A minibinder against a Bacillaceae Immunity protein 30 domain-containing protein

The binder covers a surface of helices and loops on an Immunity protein 30 domain-containing protein from Bacillaceae, where hydrophobic side chains lie among polar and acidic ones. All structures and binding outcomes here are computed, with nothing measured at the bench.

Target sequence: MMKDQLESYILSGQYSEAKEIFENTEYQIFYDNLLDITFNNQNISNYTFVVYLLLEENHERLHDLAYILLSQPLCHMEGAYASSVFHARTAVKLNGFKEVRYMENILFLNTIPDCVVSDEEAKDISEKILSIDPNHEIALDILKG

Starting binder, 66 residues: MKAKEALKEIVEALMAQLDDEFREFIEKQYKFQIYRLERYGGDDLTDSQVKRFAKFFEAFARRYAQ

Modelled complex:
């Protein structure tokens, strides 16, 4: 019900109404619902709504949401991975390199054929991850190879 | 139940449709997604999470299999 209403507001450009749902919903629930909506309809307006939210609150969690929408359900669109790199890097920067989860997004972007994240950047981020989580399997694999 | 097994079967079917040059990328992405799921996703996959991964790999194949 909330998911259907959120989708309807986004597709009709009623972003103020969609924002009220965002404000009155626990963030993880909102995140999961918007991701499900985007996997189902693959509409760019879902990403544009996240940008609308970012114009009011430039927060790393919203950059992470923008990153995942572009890099997974919308990755069929030319330019989506390059745009997701901007959001992934911005989330890491705003977070101050404190949370491994945001830095892992940079490592994911190193796995795609478009070469939007270099091996050099992936190695640099892996070193930062290991300083926080010394047993991080993906970061260890990157530095060994 | 066997959500990881269902995801593996989906990934293997998609890899069979792609040129060998993309196999390494798909294997890295599968390994990454499983790692994130095990680290952050709790004890088991829901049906919804399996459907998300299937749709992600379909979107990925659409981008690079042309």
């Amino acid at each position: 019900m909330m998911k259907d209403q959120l989708e309807s507001y986004i597709l009709s450009g009623q972003y103020s109404e969609a924002k009220e749902i965002f404000e009155n919903t626990e963030y993880q629930i909102f995140y999961d619902n918007l991701l499900d909506i985007t996997f189902n309809n693959q509409n760019i307006s879902n990403y544009t709504f996240v940008v609308y939210l970012l114009l009011e609150e430039n927060h790393e969690r919203l950059h992470d949401l923008a990153y995942i929408l572009l890099s997974q359900p919308l990755c069929h669109m030319e330019g989506a991975y390059a745009s997701s790199v901007f959001h992934a890097r911005t989330a890491v920067k705003l977070n101050g390199f404190k949370e491994v989860r945001y830095m892992e997004n940079i490592l994911f972007l190193n796995t795609i054929p478009d070469c939007v994240v270099s091996d050099e950047e992936a190695k640099d981020i892996s070193e930062k991850i290991l300083s926080i989580d010394p047993n991080h399997e993906i970061a260890l694999d990157i530095l060994k190879g | 139940m066997k959500a990881k097994e269902a995801l593996k079967e989906i990934v293997e079917a998609l890899m069979a449709q792609l040129d060998d040059e993309f196999r390494e990328f798909i294997e890295k992405q599968y390994k990454f997604q499983i790692y994130r799921l095990e680290r952050y996703g709790g004890d088991d996959l829901t049906d919804s999470q399996v459907k998300r991964f299937a749709k992600f790999f379909e979107a990925f194949a659409r981008r690079y299999a042309q």

The binder's second helix runs across target E104, F108, T111 and I138, while its third stretches from target D36 and F39 to P113 and D114. Each mutant is made from, and compared with, the best design so far, called the baseline.

S48Q with R52N, both in the third helix, is predicted to be advantageous. Where serine only grazed target D36, glutamine hydrogen-bonds to it and to target K3. Asparagine gives up the arginine's salt bridges with target D32 and D36 but keeps the bond to the D32 backbone, and binder K51 now pairs with D36. This rearranged polar network may outweigh the lost bridges. Both replacements enter the baseline.

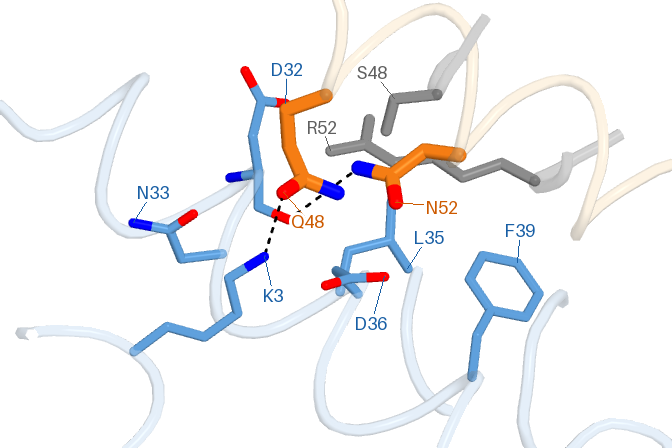
S48Q and R52N, with old side chains gray and new ones orange, beside target K3, D32, L35 and D36 in blue. The close-ups each come from a single predicted structure, whose polar contacts are dashed; the discussion ignores those that don't recur across predictions.

With Q29K and R39K in the second helix, the modelled interaction gets weaker. Binder K29 keeps the glutamine's contacts with target F108 and T111 and adds a bond to the T111 backbone. Binder K39 pairs with target E104 as well as D133. These apparent gains do not explain the result.

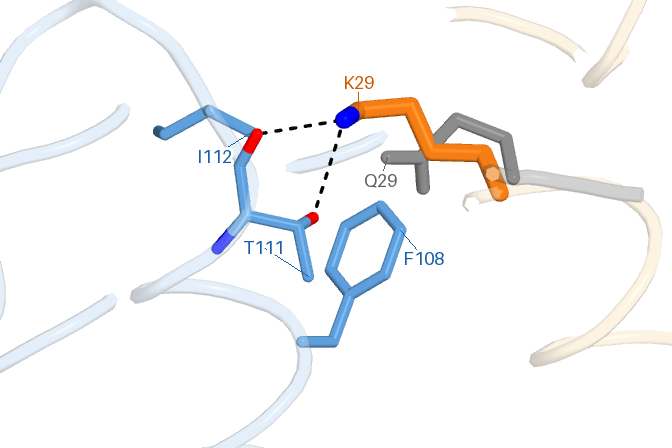
Q29K beside target F108, T111 and I112.

The mutant carrying R36I and A59D scores below the baseline. Isoleucine rests against target E104 but cannot reproduce the arginine's salt bridge there or its hydrogen bond to target N105. Relief from the like charge of target R101 and a new bond from binder D59 to target Q42 apparently do not compensate.

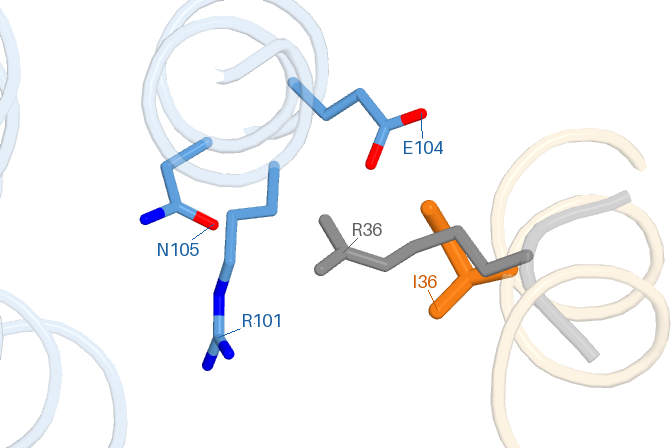
R36I near target R101, E104 and N105.

Combining F25R and F56Y makes the modelled interaction much stronger. In the second helix, binder F25 lay against target I112 and P113; arginine stays on P113 and donates hydrogen bonds to the backbone of T111 and I112. In the third helix, tyrosine extends the phenylalanine's contact with target Q72 and F108 to F39 and C75. Backbone bonding, broader packing or both could be responsible, and the pair is carried forward.

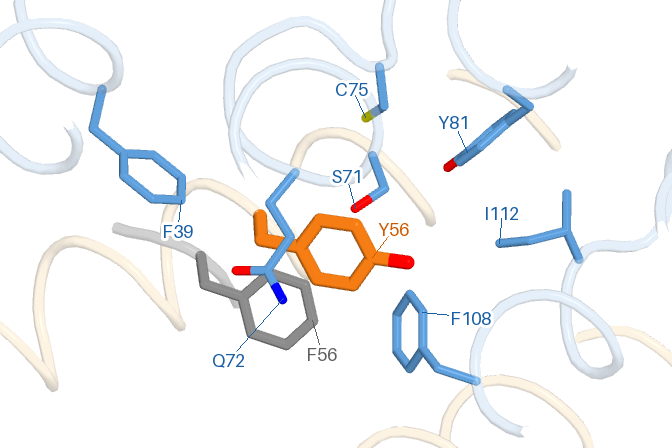
F56Y among target F39, Q72, C75 and F108.

Q29R with Q33S is predicted to be severely damaging. In the baseline, binder Q29 touches target F108 and hydrogen-bonds to T111, while binder Q33 lies at the fringe of the interface. The mutant cannot be placed reliably on the target, so there are no new contacts to interpret.

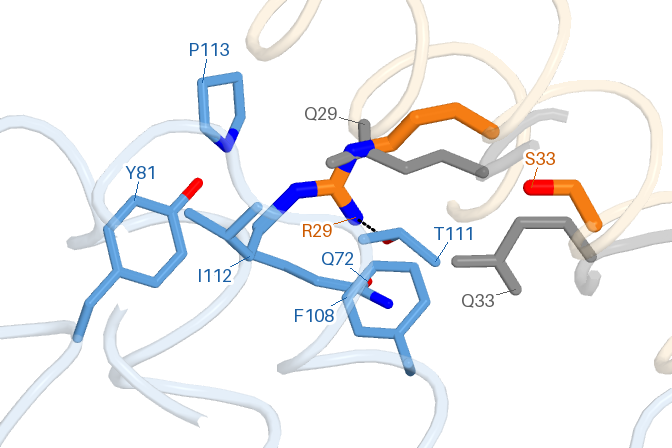
Q29R and Q33S with target Q72, F108 and T111.

N52W and R63G, in the third helix, are predicted to destabilize the complex greatly. Tryptophan retains the asparagine's contacts with target D36 and F39 and spreads onto D32 and L35. Glycine loses everything binder R63 supplied: a salt bridge with target D114, a bond to the C75 backbone and contact with Y81. That loss, along with glycine's poor support for a helix, is a plausible cause.

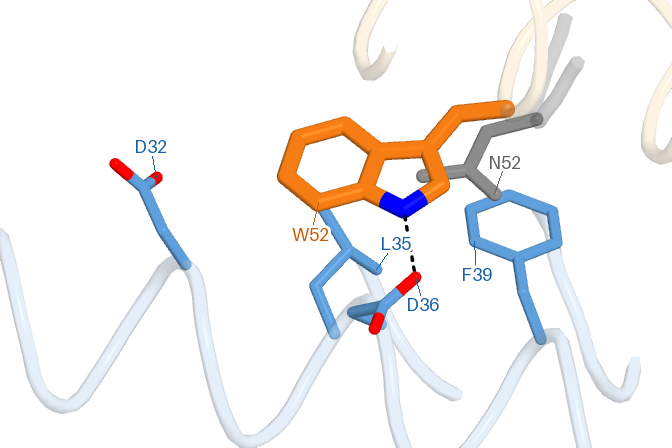
N52W beside target D32, L35, D36 and F39.

The pair R63N and Y64F is expected to hurt. Asparagine preserves the bond to the target C75 backbone but not the salt bridge with D114. Phenylalanine touches more of the target, including Y81 and I112, yet lacks the tyrosine's hydroxyl for bonding to D114. Stripping this acidic residue of its polar partners may cost more than the packing returns.

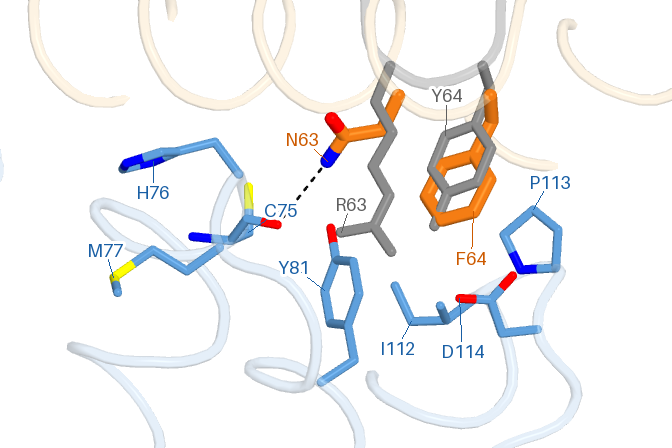
R63N and Y64F near target C75, Y81, P113 and D114.

With N52F and R63I, the design scores below the baseline. Phenylalanine lies over target L35, D36 and F39 without the asparagine's hydrogen bond. Isoleucine contacts target C75 and H76 but forfeits the arginine's backbone bond and its salt bridge with D114. Both exchange polar bonds for nonpolar contact, probably a poor trade beside aspartates.

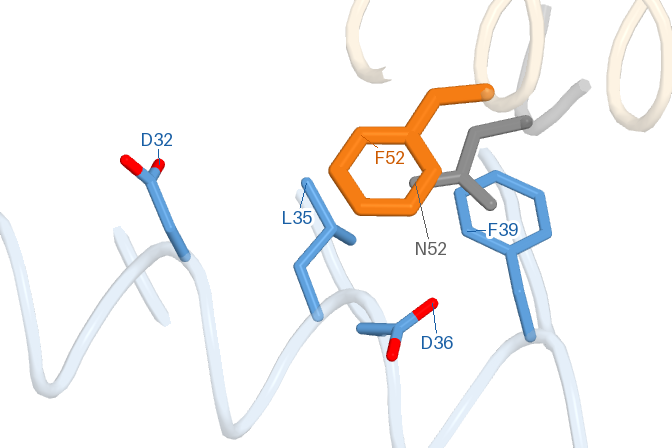
N52F with target L35, D36 and F39.

In the second helix, Y35W together with R36Y is predicted to be damaging. Tryptophan keeps the contacts with target H136, E137 and I138 and adds a hydrogen bond to E137. Binder Y36, however, hardly reaches the target, whereas arginine engaged E104 and N105. Losing those bonds is the likelier cause, as with R36I.

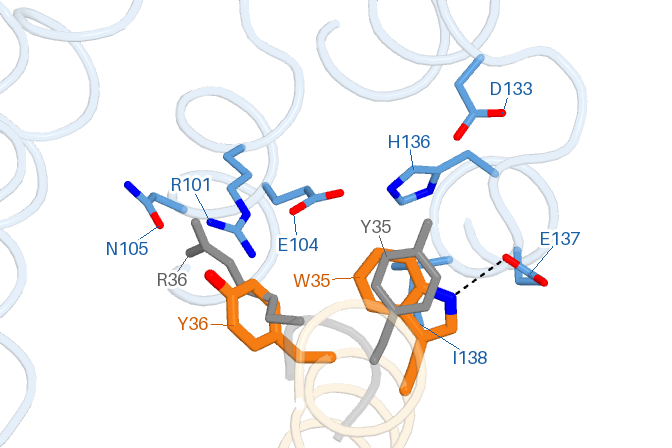
Y35W and R36Y near target E104, N105, H136, E137 and I138.

The modelled interaction gets weaker with F22N and Y40W. Tryptophan reproduces the tyrosine's contacts with target R101 and E104, including the hydrogen bond, and also reaches V100. Asparagine only skims target P113, on which binder F22 rested. Aromatic rings pair well with proline, so this loss may be the more important change.

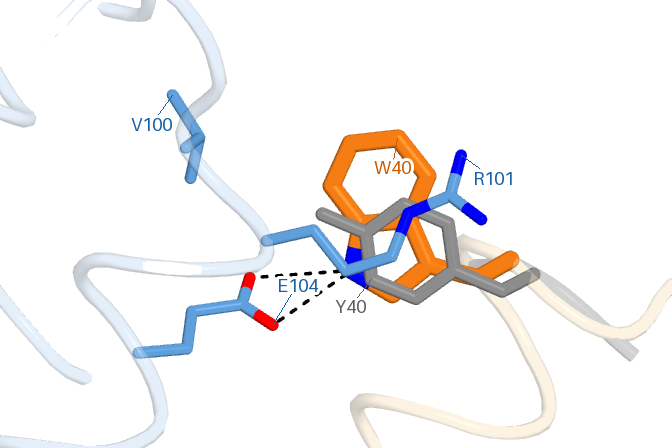
Y40W beside target V100, R101 and E104.

Q33Y plus Y56F scores far below the baseline. Binder Y33 finds no lasting contact, and F56 touches the same target residues as the tyrosine did. Elsewhere, binder K55 and R63 lose their bonds to the target backbone. The missing hydroxyl or the added bulk at position 33 may shift the helices, but the local contacts do not account for so large a drop.

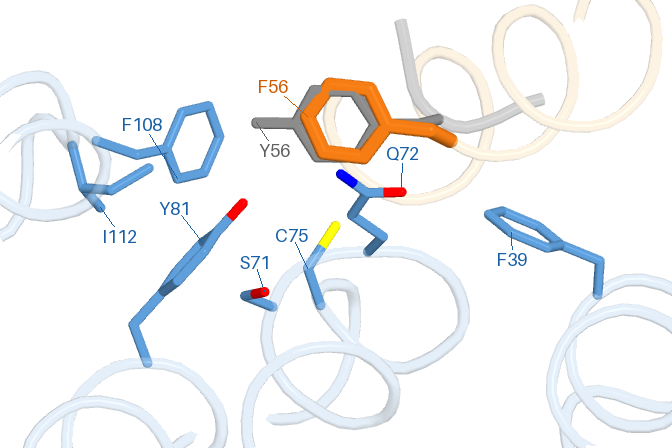
Y56F among target F39, Q72, C75 and F108.

Introducing Q29Y and R39V is expected to hurt considerably. Tyrosine stays on target F108 but loses the glutamine's hydrogen bond to T111. Valine, short and uncharged, cannot replace the arginine's salt bridges with target E104 and D133, and binder R36 also loses its bridge to E104. The second helix seems to loosen at both sites.

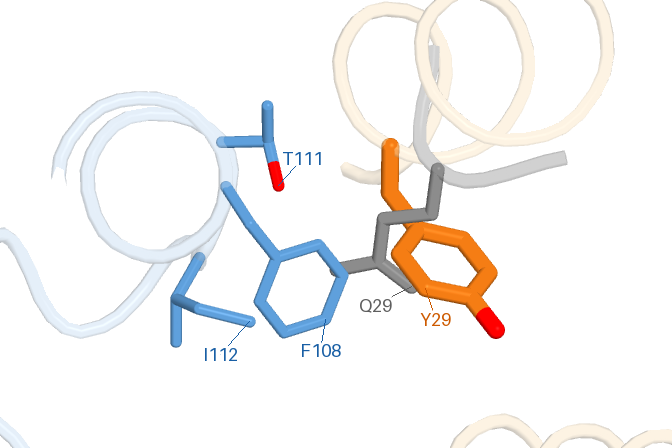
Q29Y beside target F108, T111 and I112.

R36I paired with Y40R is predicted to destabilize the complex. Binder R40 takes over the salt bridge with target E104, but the bond from R36 to target N105 and the tyrosine's packing against target R101 are gone. Moving the positive charge a helical turn along appears not to substitute for the original arrangement.

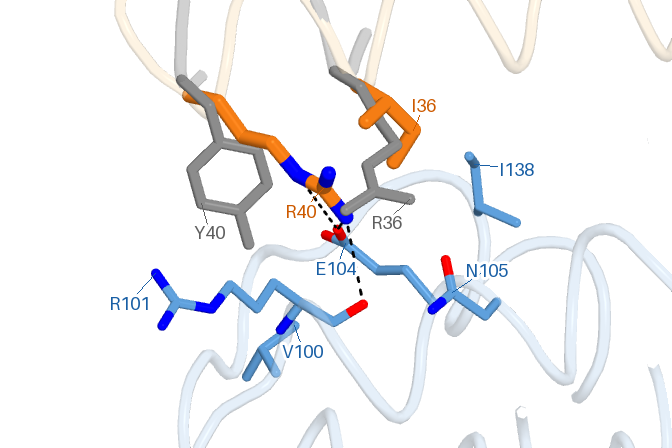
R36I and Y40R near target R101, E104 and N105.

The replacements R25D and F53A weaken the modelled interaction. Aspartate still touches target P113 but cannot donate the arginine's hydrogen bonds to the backbone of T111 and I112, which may explain the decline. Binder F53 only brushed target Q72, although trimming it to alanine could also disturb the binder's own packing.

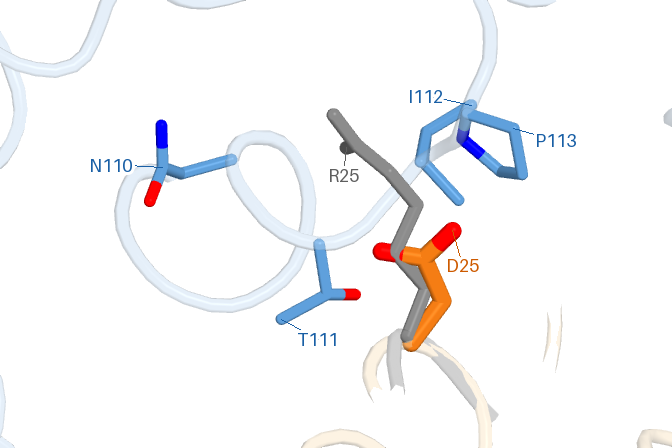
R25D beside target T111, I112 and P113.

K55E with A59F, in the third helix, is predicted to be damaging. Glutamate stays against target F39 but loses the lysine's hydrogen bonds to the F39 backbone and N40, and it brings negative charge to an acidic target. Phenylalanine reaches target Q42, P73 and C75 where alanine had no stable contact, seemingly without making up the difference.

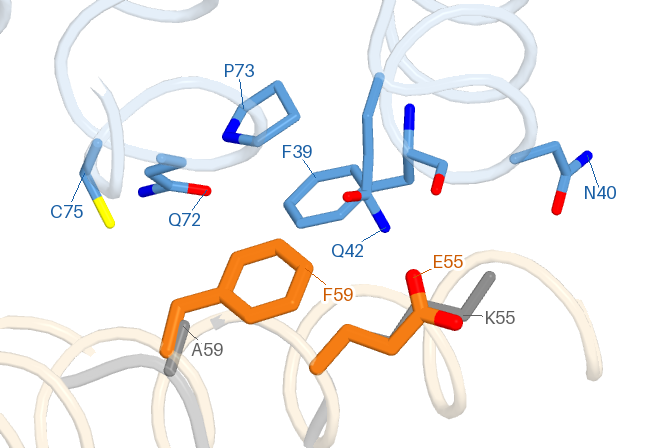
K55E and A59F near target F39, N40, Q42, P73 and C75.

With Q48K and Y56R, the modelled interaction gets much weaker. Lysine adds a salt bridge to the existing contact with target D36, though it also approaches the like charge of target K3. Arginine engages only target Q72, abandoning the tyrosine's contacts with F39, C75 and F108. This largely hydrophobic patch probably suits a ring better than a charged group.

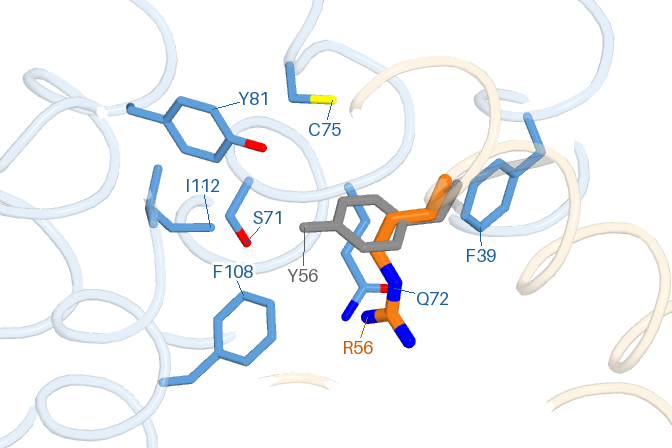
Y56R among target F39, Q72, C75 and F108.

The mutant with R25F and R63I scores far below the baseline. Phenylalanine keeps contact with target P113 and isoleucine lies against C75 and H76, but the arginines' backbone bonds and the salt bridge to target D114 disappear. The drop exceeds that of R63I with N52F, suggesting that binder R25 matters, although neither mutant isolates it.

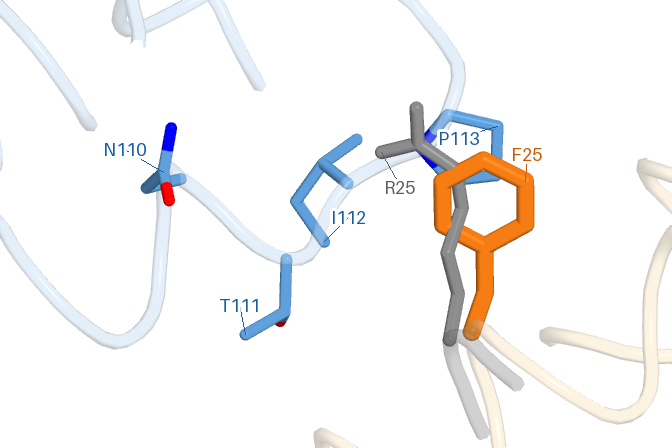
R25F beside target T111, I112 and P113.

A3N together with R39K is expected to help. Binder position 3, in the first helix, has no stable target contact before or after. Lysine keeps the salt bridge with target D133 and drops the one with E104, while binder Y35 gains a bond to the target E137 backbone. The contacts give no clear reason for the gain, and since R39K also appeared in a lower-scoring mutant with Q29K, it cannot be credited alone. Both replacements join the baseline.

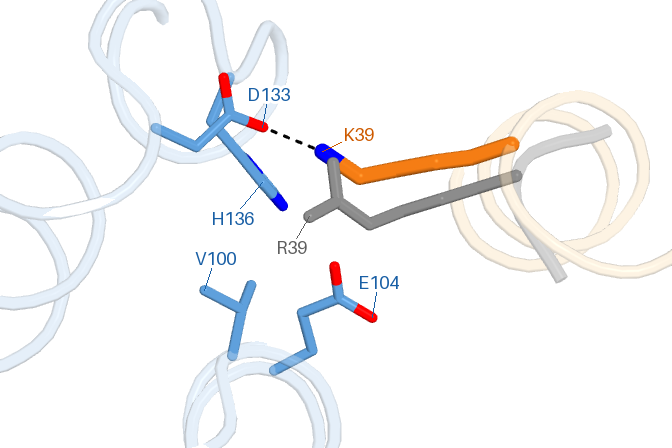
R39K near target E104, D133 and H136.

K4E with F32I is predicted to destabilize the complex. Binder position 4 stays out of the interface with either residue. Binder F32 spanned target E104, L107, F108 and I138, whereas isoleucine reaches only I138, and binder Y35 loses its backbone bond. The smaller, branched side chain probably underfills this patch.

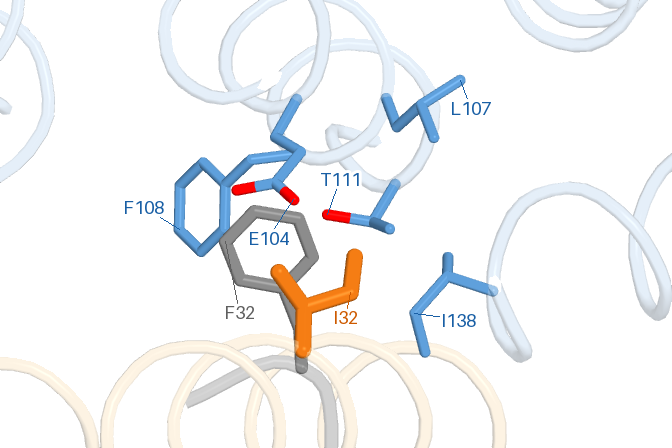
F32I among target E104, L107, F108 and I138.

The best design overall carries A3N, F25R, R39K, S48Q, R52N and F56Y. It scores far above the starting binder, and its interface is predicted with confidence.

Final binder: MKNKEALKEIVEALMAQLDDEFRERIEKQYKFQIYRLEKYGGDDLTDQQVKNFAKYFEAFARRYAQ

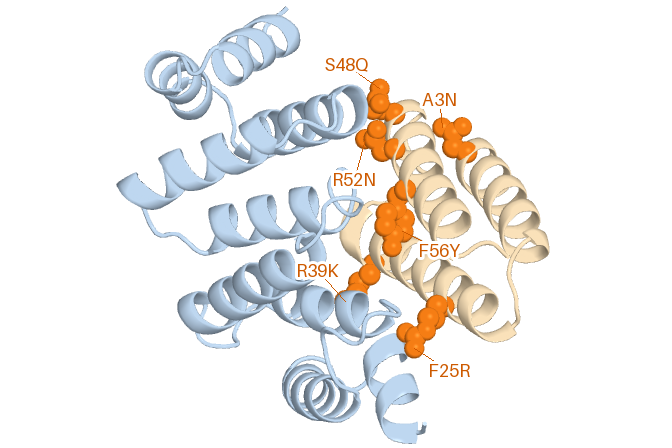
The final complex, with the target pale blue, the binder pale orange and side chains that differ from the start as orange spheres.

The predictions favor aromatic packing surrounded by specific polar bonds, though paired replacements leave each position's share an inference. On the binder's second helix, they favor a ring at 32 over target L107, F108 and I138, supported by binder F22, Y35 and Y40. Position 25 suits a long hydrogen-bond donor such as arginine for the target backbone at T111 and I112, and position 29 suits glutamine. Arginine is preferred at 36 for target E104 and N105, with a positive side chain at 39 for target D133.

On the third helix, the predictions favor tyrosine at 56 against target F39, Q72, C75 and F108, and neutral amides at 48 and 52 beside target D36. They also favor lysine at 55 for target N40, and arginine at 63 with tyrosine at 64 for target D114. They disfavor acidic residues at binder positions 25 and 55, losing the rings at 32 and 56, and trading the polar bonds of R25, R36 or R63 for hydrophobic contact.